# Editing a nanobody against EspC

The starting design is a 119-residue nanobody that sits against a largely helical face of EspC, an excreted virulence factor from Micromonosporaceae.

Target sequence: MPGDNEEIRVVLSAFEAEARKWTDLADLMLALRNKSSALGLNPTAFFCGNPGTALALSGAYDGIFDLVNTLLTDAEAEFDQIAGALLIARDLYDGTDRTSASSFVKIYGE

Starting nanobody: EVQLVESGGGLVQPGGSLRLSCAASGFKFHRYDMSWVRQAPGKGLEWVSYINAYTGTTNYADSVKGRFTISRDNSKNTLYLQMNSLRAEDTASYYCARIDFVTHEFDVWGQGTLVTVSS

Structure prediction before any mutation:
């Protein structure tokens, strides 16, 4: 394959840089989810003299807590999928497979 | 923390088969292209095979094409190399390596597993 031209190299680098941003965002969502998981509360945190009210408030809190954790987990997965799609687009755009055997032979000498 | 551990090497007769495994930990395995690289005694490193993280596309060195099959199981964080029709010249230490998609360099290596093909 002829060597890269400057326009193609710039476009490939842009796909890679953008994919890196999305994997960084995915990692951030996981970190936030891990921090939020430490914020669970026992039903006794809601006690106000009526056991039925405490149980209802604890149940509502658990529901919101679970929703936030689910949303952060889903965001992590979605951002990771976006990064994957960008790298697939890079490979489709680059008719030359830059991860081909010839690339590795050049680096590691055969 | 970030770690690759190879296993499955050993002594085998010419024409035999082995399956190598590489267990990954400490990183998001599914995000990374992976390779197998080998080093024969007293020789330099020789790239063997490659697998893409997202598409599953594989490539092989000419010396192993048709005999070796690279695969991965993202649910187990494990890379595999199925080696068939082994020859004496396949004797080497086999390393799995992680590829950075920005630099295209091997940035994490395992300790290696020895494969000896001898009658």

Residues are numbered sequentially along each chain, not by an antibody scheme. In the nanobody's first binding loop, CDR1, K28, H30 and R31 face the target's acidic D27, E76 and D80. In CDR2, Y54 rests on target G84, L87 and I88, while CDR3 lays F101 against target A19, R20 and L87. The nanobody's W47, Y50, I99, F106 and W109 gather around the target's aromatic F104 and Y108.

Every structure and outcome here comes from computer prediction, with no binding measured. Edits are always to the nanobody, and each design is compared with the current lead, the best one so far.

## 1. What does H104Y do in CDR3?

Prediction: H104Y makes a poorer predicted binder, so the starting design remains the current lead. The histidine hydrogen-bonds to target E16 and lies against target R98. With tyrosine, the complex has no reliable placement. The larger ring may fit badly, but there are no contacts to confirm that.

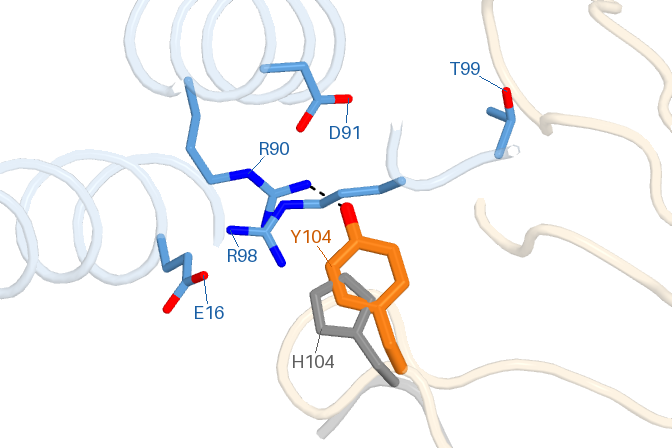
H104Y near target E16, R90 and R98, with the old side chain gray, the new one orange and target residues blue. The close-ups each come from a single predicted structure, whose polar contacts are dashed; a bond that most other predictions lack is treated as absent in the text.

## 2. How does Y32W fare in CDR1?

Prediction: Predicted binding is improved, and Y32W is carried forward. Neither ring keeps a steady contact with EspC. Elsewhere, the nanobody's V102 gains contact with target E16, and its Y54 leaves target I88. Any benefit is probably indirect, perhaps from the larger ring adjusting how the loops sit.

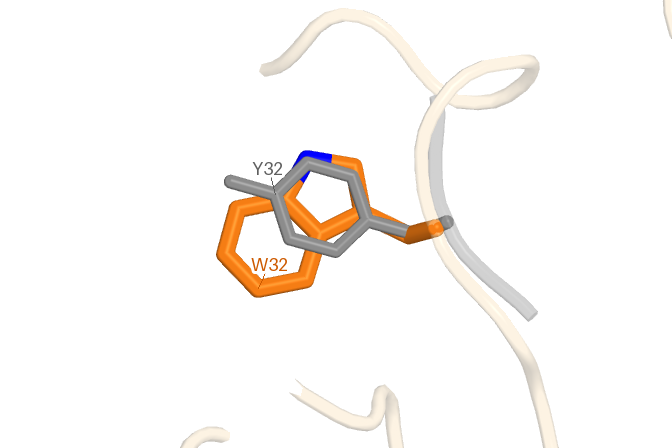
Y32W, with no target residue close enough to be drawn.

## 3. What happens with D100G in CDR3?

Prediction: Predicted affinity falls sharply. The aspartate forms a salt bridge with target R20, and the glycine design has no dependable pose. Glycine removes the charge and allows more backbone movement, so the loop may lose both an anchor and its shape.

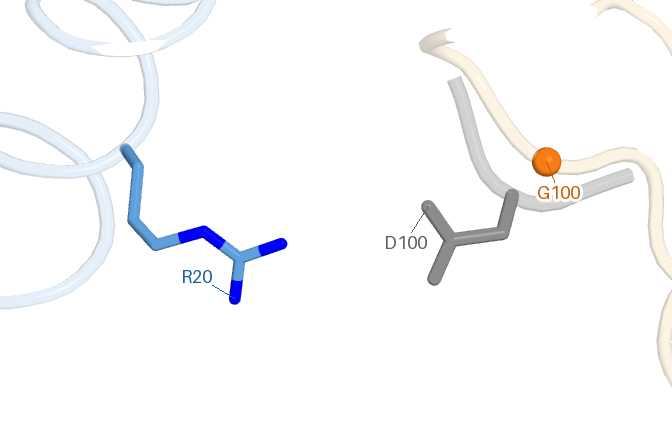
D100G beside target R20.

## 4. What does Y50R do in CDR2?

Prediction: Y50R brings a large predicted gain and joins W32 in the current lead. The tyrosine lies against target S100 and F104, whereas the arginine has no steady partner.

The whole pose shifts, however. Nanobody K28 gains a salt bridge to target D27, Y54 reaches target D80, and T55 meets target L87, while I99 leaves target F104. The gain plausibly comes from this reseating, showing how an edit can matter far from its own side chain.

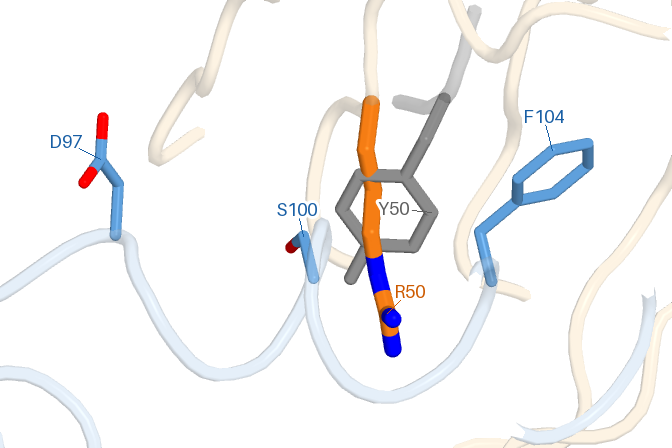
Y50R with target D97, S100 and F104.

## 5. What comes of D100Y+F101M in CDR3?

Prediction: This design is far inferior by the score. In the current lead, D100 pairs with target R20, and F101 nestles against target E16, A19, R20 and L87. The edited nanobody cannot be placed with confidence. Losing the aspartate could be enough, as design 3 suggests, but methionine's share is unknown.

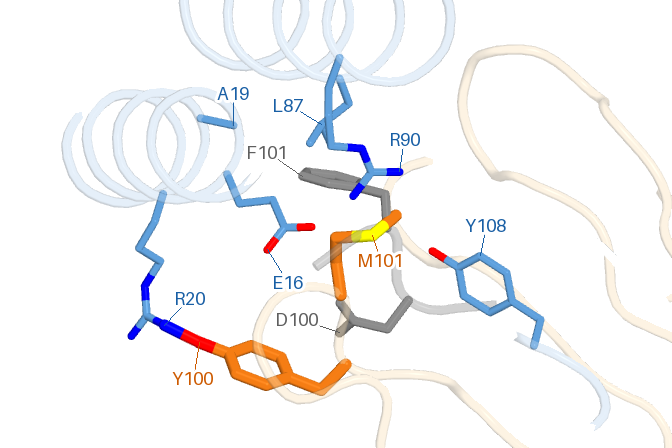
D100Y+F101M among target E16, A19, R20 and L87.

## 6. How does R50K+F101L compare?

Prediction: Predicted binding is greatly reduced. R50 in CDR2 has no steady contact to lose, while F101 in CDR3 covers target E16, A19, R20 and L87. Lysine keeps the charge and leucine stays hydrophobic, yet no convincing pose emerges. Side-chain shape may matter at either site, and this pair cannot tell us which.

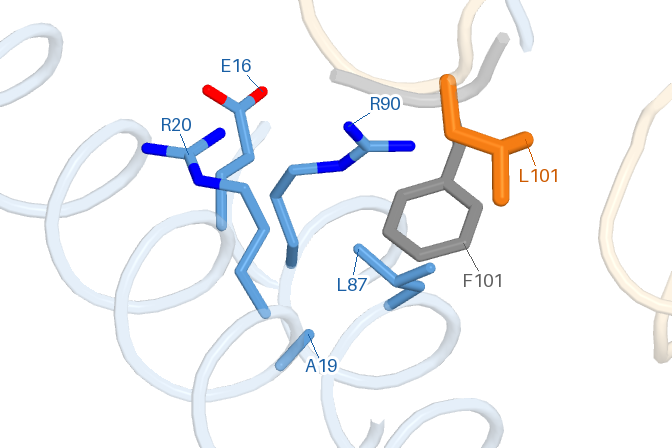
F101L near target E16, A19, R20 and L87.

## 7. What does H104Y do alongside W32 and R50?

Prediction: The result is a large predicted loss. This time the tyrosine's contacts are visible: it hydrogen-bonds to target E16 as histidine does, adds a bond to target R90, and touches target R98 and T99. Nanobody T55, meanwhile, loses target L87. The richer local contacts do not explain the outcome, though both attempts suggest that tyrosine suits this position poorly.

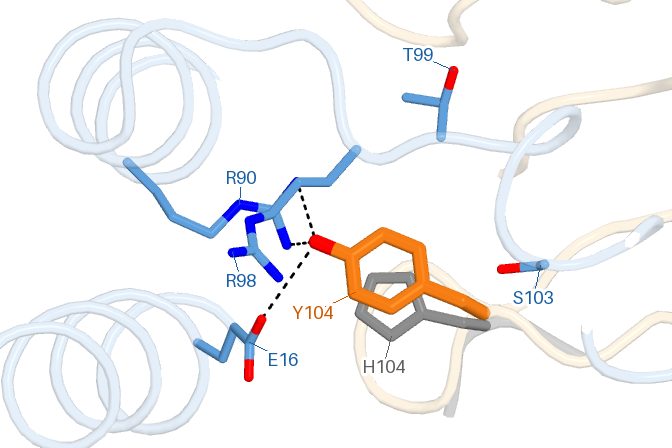
H104Y with target E16, R90, R98 and T99.

## 8. What is the effect of H30K in CDR1?

Prediction: Predicted affinity falls. Histidine both hydrogen-bonds to target D80 and rests against it, while lysine offers a salt bridge instead. Elsewhere, nanobody R31 bonds to the backbone of target T23, L45 meets target F104, and R50 bonds to target S100. These additions do not rescue the design, so the ring's snug fit may be worth more than a flexible positive charge.

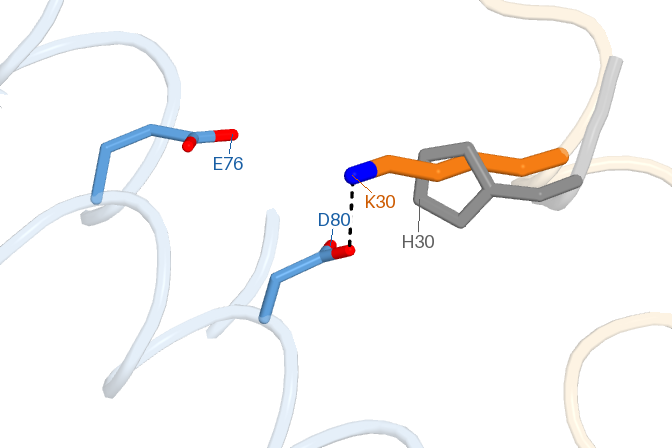
H30K near target E76 and D80.

## 9. Where does N52S in CDR2 leave the design?

Prediction: Predicted binding is essentially unchanged, and the current lead stays. Asparagine hydrogen-bonds to target D91, while the shorter serine only grazes target R90. That bond appears dispensable, perhaps because nanobody T55 and T57 also bond to D91.

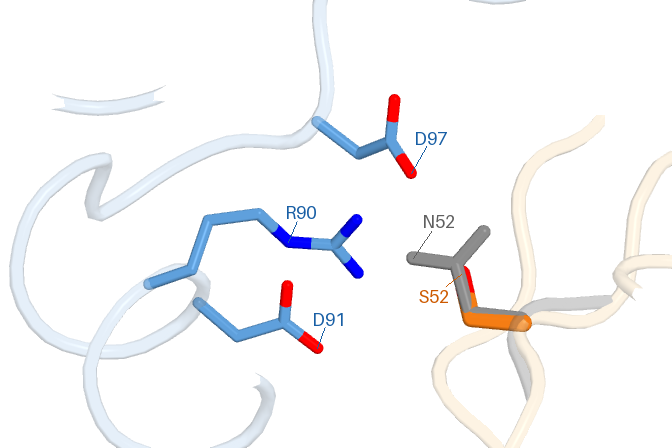
N52S near target R90, D91 and D97.

## 10. What does T57K+F101Y do?

Prediction: The pair is about level by the score and is not kept. In CDR2, position 57 trades a hydrogen bond to target D91 for a salt bridge to target D97 and a bond to the backbone of target T96. In CDR3, Y101 retains target E16, A19 and L87 but loses R20.

Nanobody L45 gains target F104, F106 gains a backbone bond to target Y108, and H104 loses its bond to target E16. These exchanges may simply cancel out.

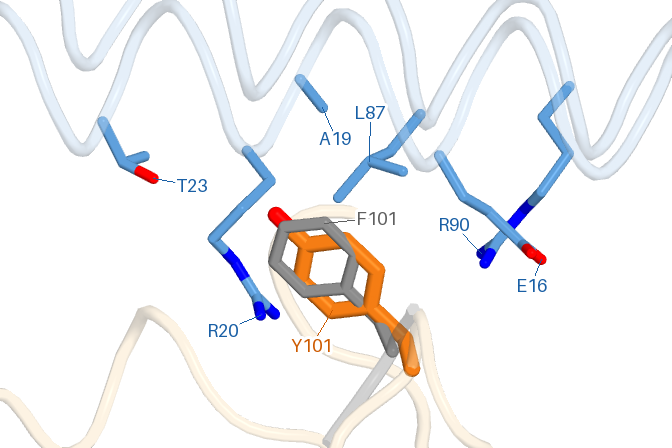
F101Y with target E16, A19, R20 and L87.

## 11. What about F101Y alone?

Prediction: Predicted affinity holds about steady, leaving the current lead in place. Tyrosine covers the same target residues as phenylalanine: E16, A19, R20 and L87. The site seems to accept a hydroxyl on the ring. Nanobody H104 again loses its bond to target E16, suggesting that this bond is not essential.

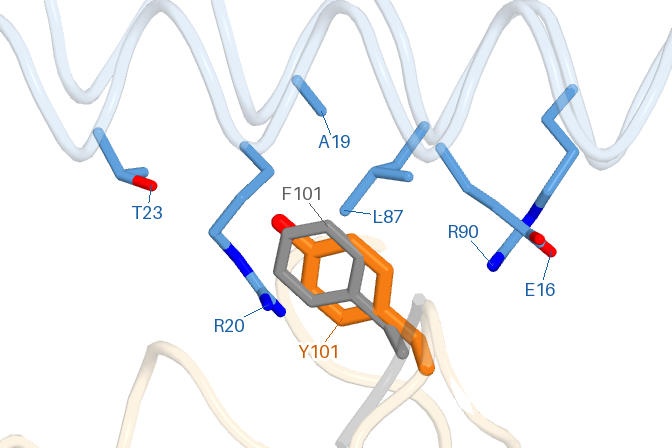
F101Y against target E16, A19, R20 and L87.

## 12. How does N52K+T55S fare in CDR2?

Prediction: This is a better predicted binder, and both edits enter the current lead. K52 replaces a hydrogen bond to target D91 with a salt bridge, despite lying near the positive charge of target R90. S55 gives up threonine's contact with target L87 but still touches I88 and bonds to D91.

Nanobody R50 and N59 also gain hydrogen bonds to target S100 and D97, respectively. A better match to this acidic stretch is a reasonable explanation, although neither edit can be credited alone.

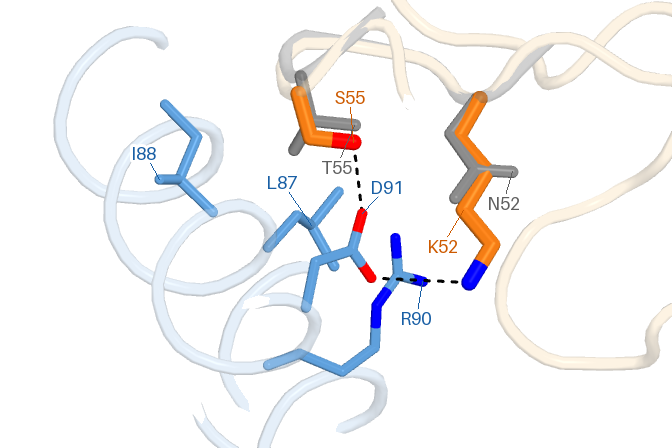
N52K+T55S with target L87, I88, R90 and D91.

## 13. What follows from N59Y+D100W?

Prediction: Predicted affinity drops steeply. In CDR2, Y59 leans on target D97 where asparagine makes a hydrogen bond. In CDR3, W100 gives up the salt bridge to target R20 and finds no steady replacement. Nanobody R31 also loses its salt bridge to target E76, and T57 its bond to target D91. The result fits the other D100 replacements, though N59Y may contribute.

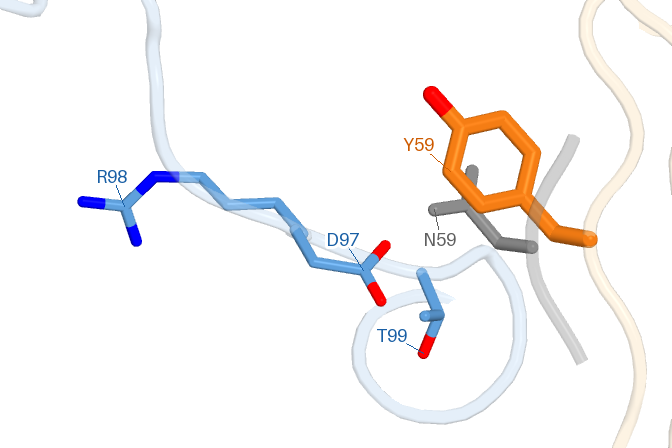
N59Y near target D97, R98 and T99.

## 14. What does K28W+S55D do?

Prediction: The outcome is a much poorer predicted binder. In CDR1, W28 swaps a salt bridge to target D27 for a hydrogen bond and contact with target L30. In CDR2, D55 still touches target I88 but puts a negative charge beside target D91, where serine hydrogen-bonds.

Nanobody T57 loses its bond to target D91, and R50 moves from target S100 to a salt bridge with D97. Both edits worsen the charge match with an acidic surface, so either could be responsible.

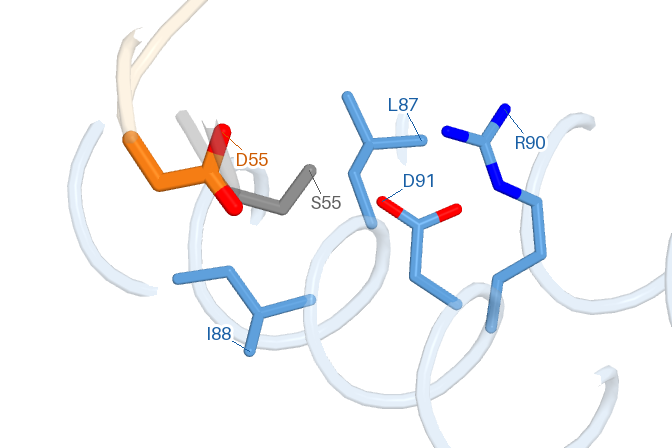
S55D near target I88, R90 and D91.

## 15. How does F101Y behave alongside K52 and S55?

Prediction: There is no clear predicted gain or loss, so phenylalanine stays. Both rings contact target E16, A19, R20 and L87. Nanobody W47 loses target A101 and R50 loses target S100, at little apparent cost. The two aromatic side chains again look interchangeable.

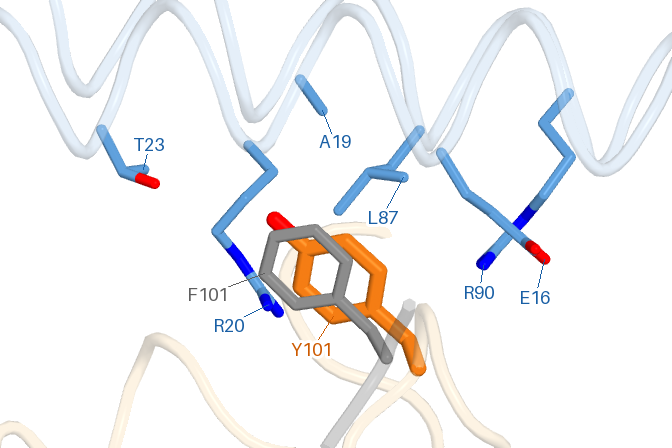
F101Y among target E16, A19, R20 and L87.

## 16. What is the effect of T57S in CDR2?

Prediction: Predicted binding barely moves, and the edit is not kept. Threonine hydrogen-bonds to target D91, while serine only brushes target D91 and D97. As in design 9, one bond to D91 seems expendable, possibly because neighboring side chains also engage it.

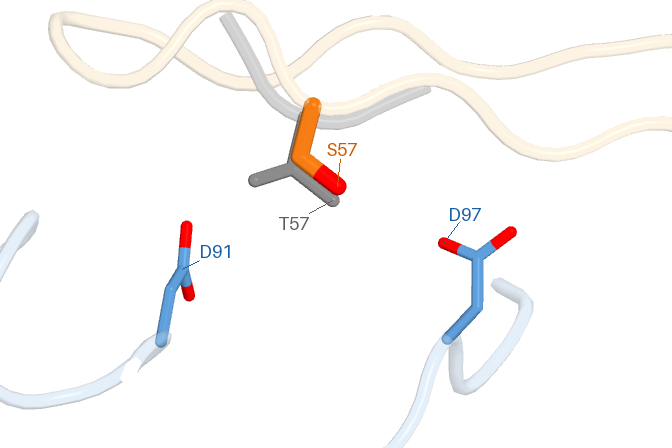
T57S near target D91 and D97.

## The resulting nanobody

The best design is number 12, carrying Y32W+Y50R+N52K+T55S. It is a far better predicted binder than the start, although its modelled interface is only moderately confident.

Final nanobody: EVQLVESGGGLVQPGGSLRLSCAASGFKFHRWDMSWVRQAPGKGLEWVSRIKAYSGTTNYADSVKGRFTISRDNSKNTLYLQMNSLRAEDTASYYCARIDFVTHEFDVWGQGTLVTVSS

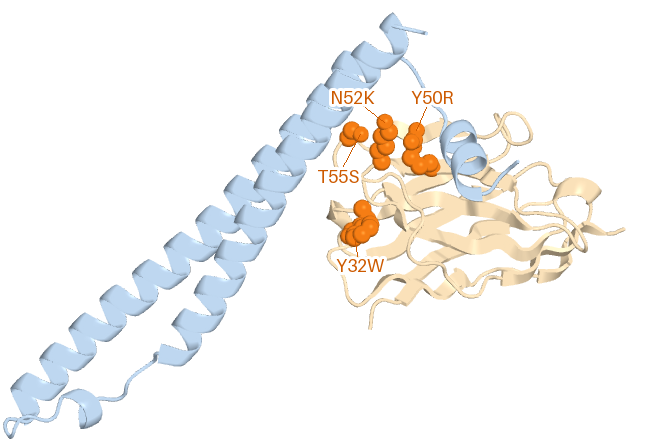
The whole final complex, with the target pale blue, the nanobody pale orange and side chains that differ from the start as orange spheres.

## What EspC wants from a binder

The predictions favor positive charges and hydrogen-bond donors opposite the target's acidic residues. The nanobody's K28, H30 and R31 serve target D27, E76 and D80, with histidine preferred to lysine at 30. Lysine at 52 together with serine at 55 suits target D91, while position 57 tolerates some change. Arginine at 50 and tryptophan at 32 are both favored over tyrosine, apparently for indirect reasons.

In CDR3, the predictions favor aspartate at 100 opposite target R20, and phenylalanine or tyrosine at 101 against target A19, R20 and L87. Nanobody Y54 covers target G84 and L87, and V37, L45, W47 and F106 surround target F104, though none of these was varied.

The clearest things to avoid are replacing the nanobody's D100 and putting tyrosine at its position 104. An acidic side chain beside target D91 and a nonaromatic one at nanobody position 101 also look risky, but both appear only in paired edits. Extra contacts alone do not ensure better predicted binding.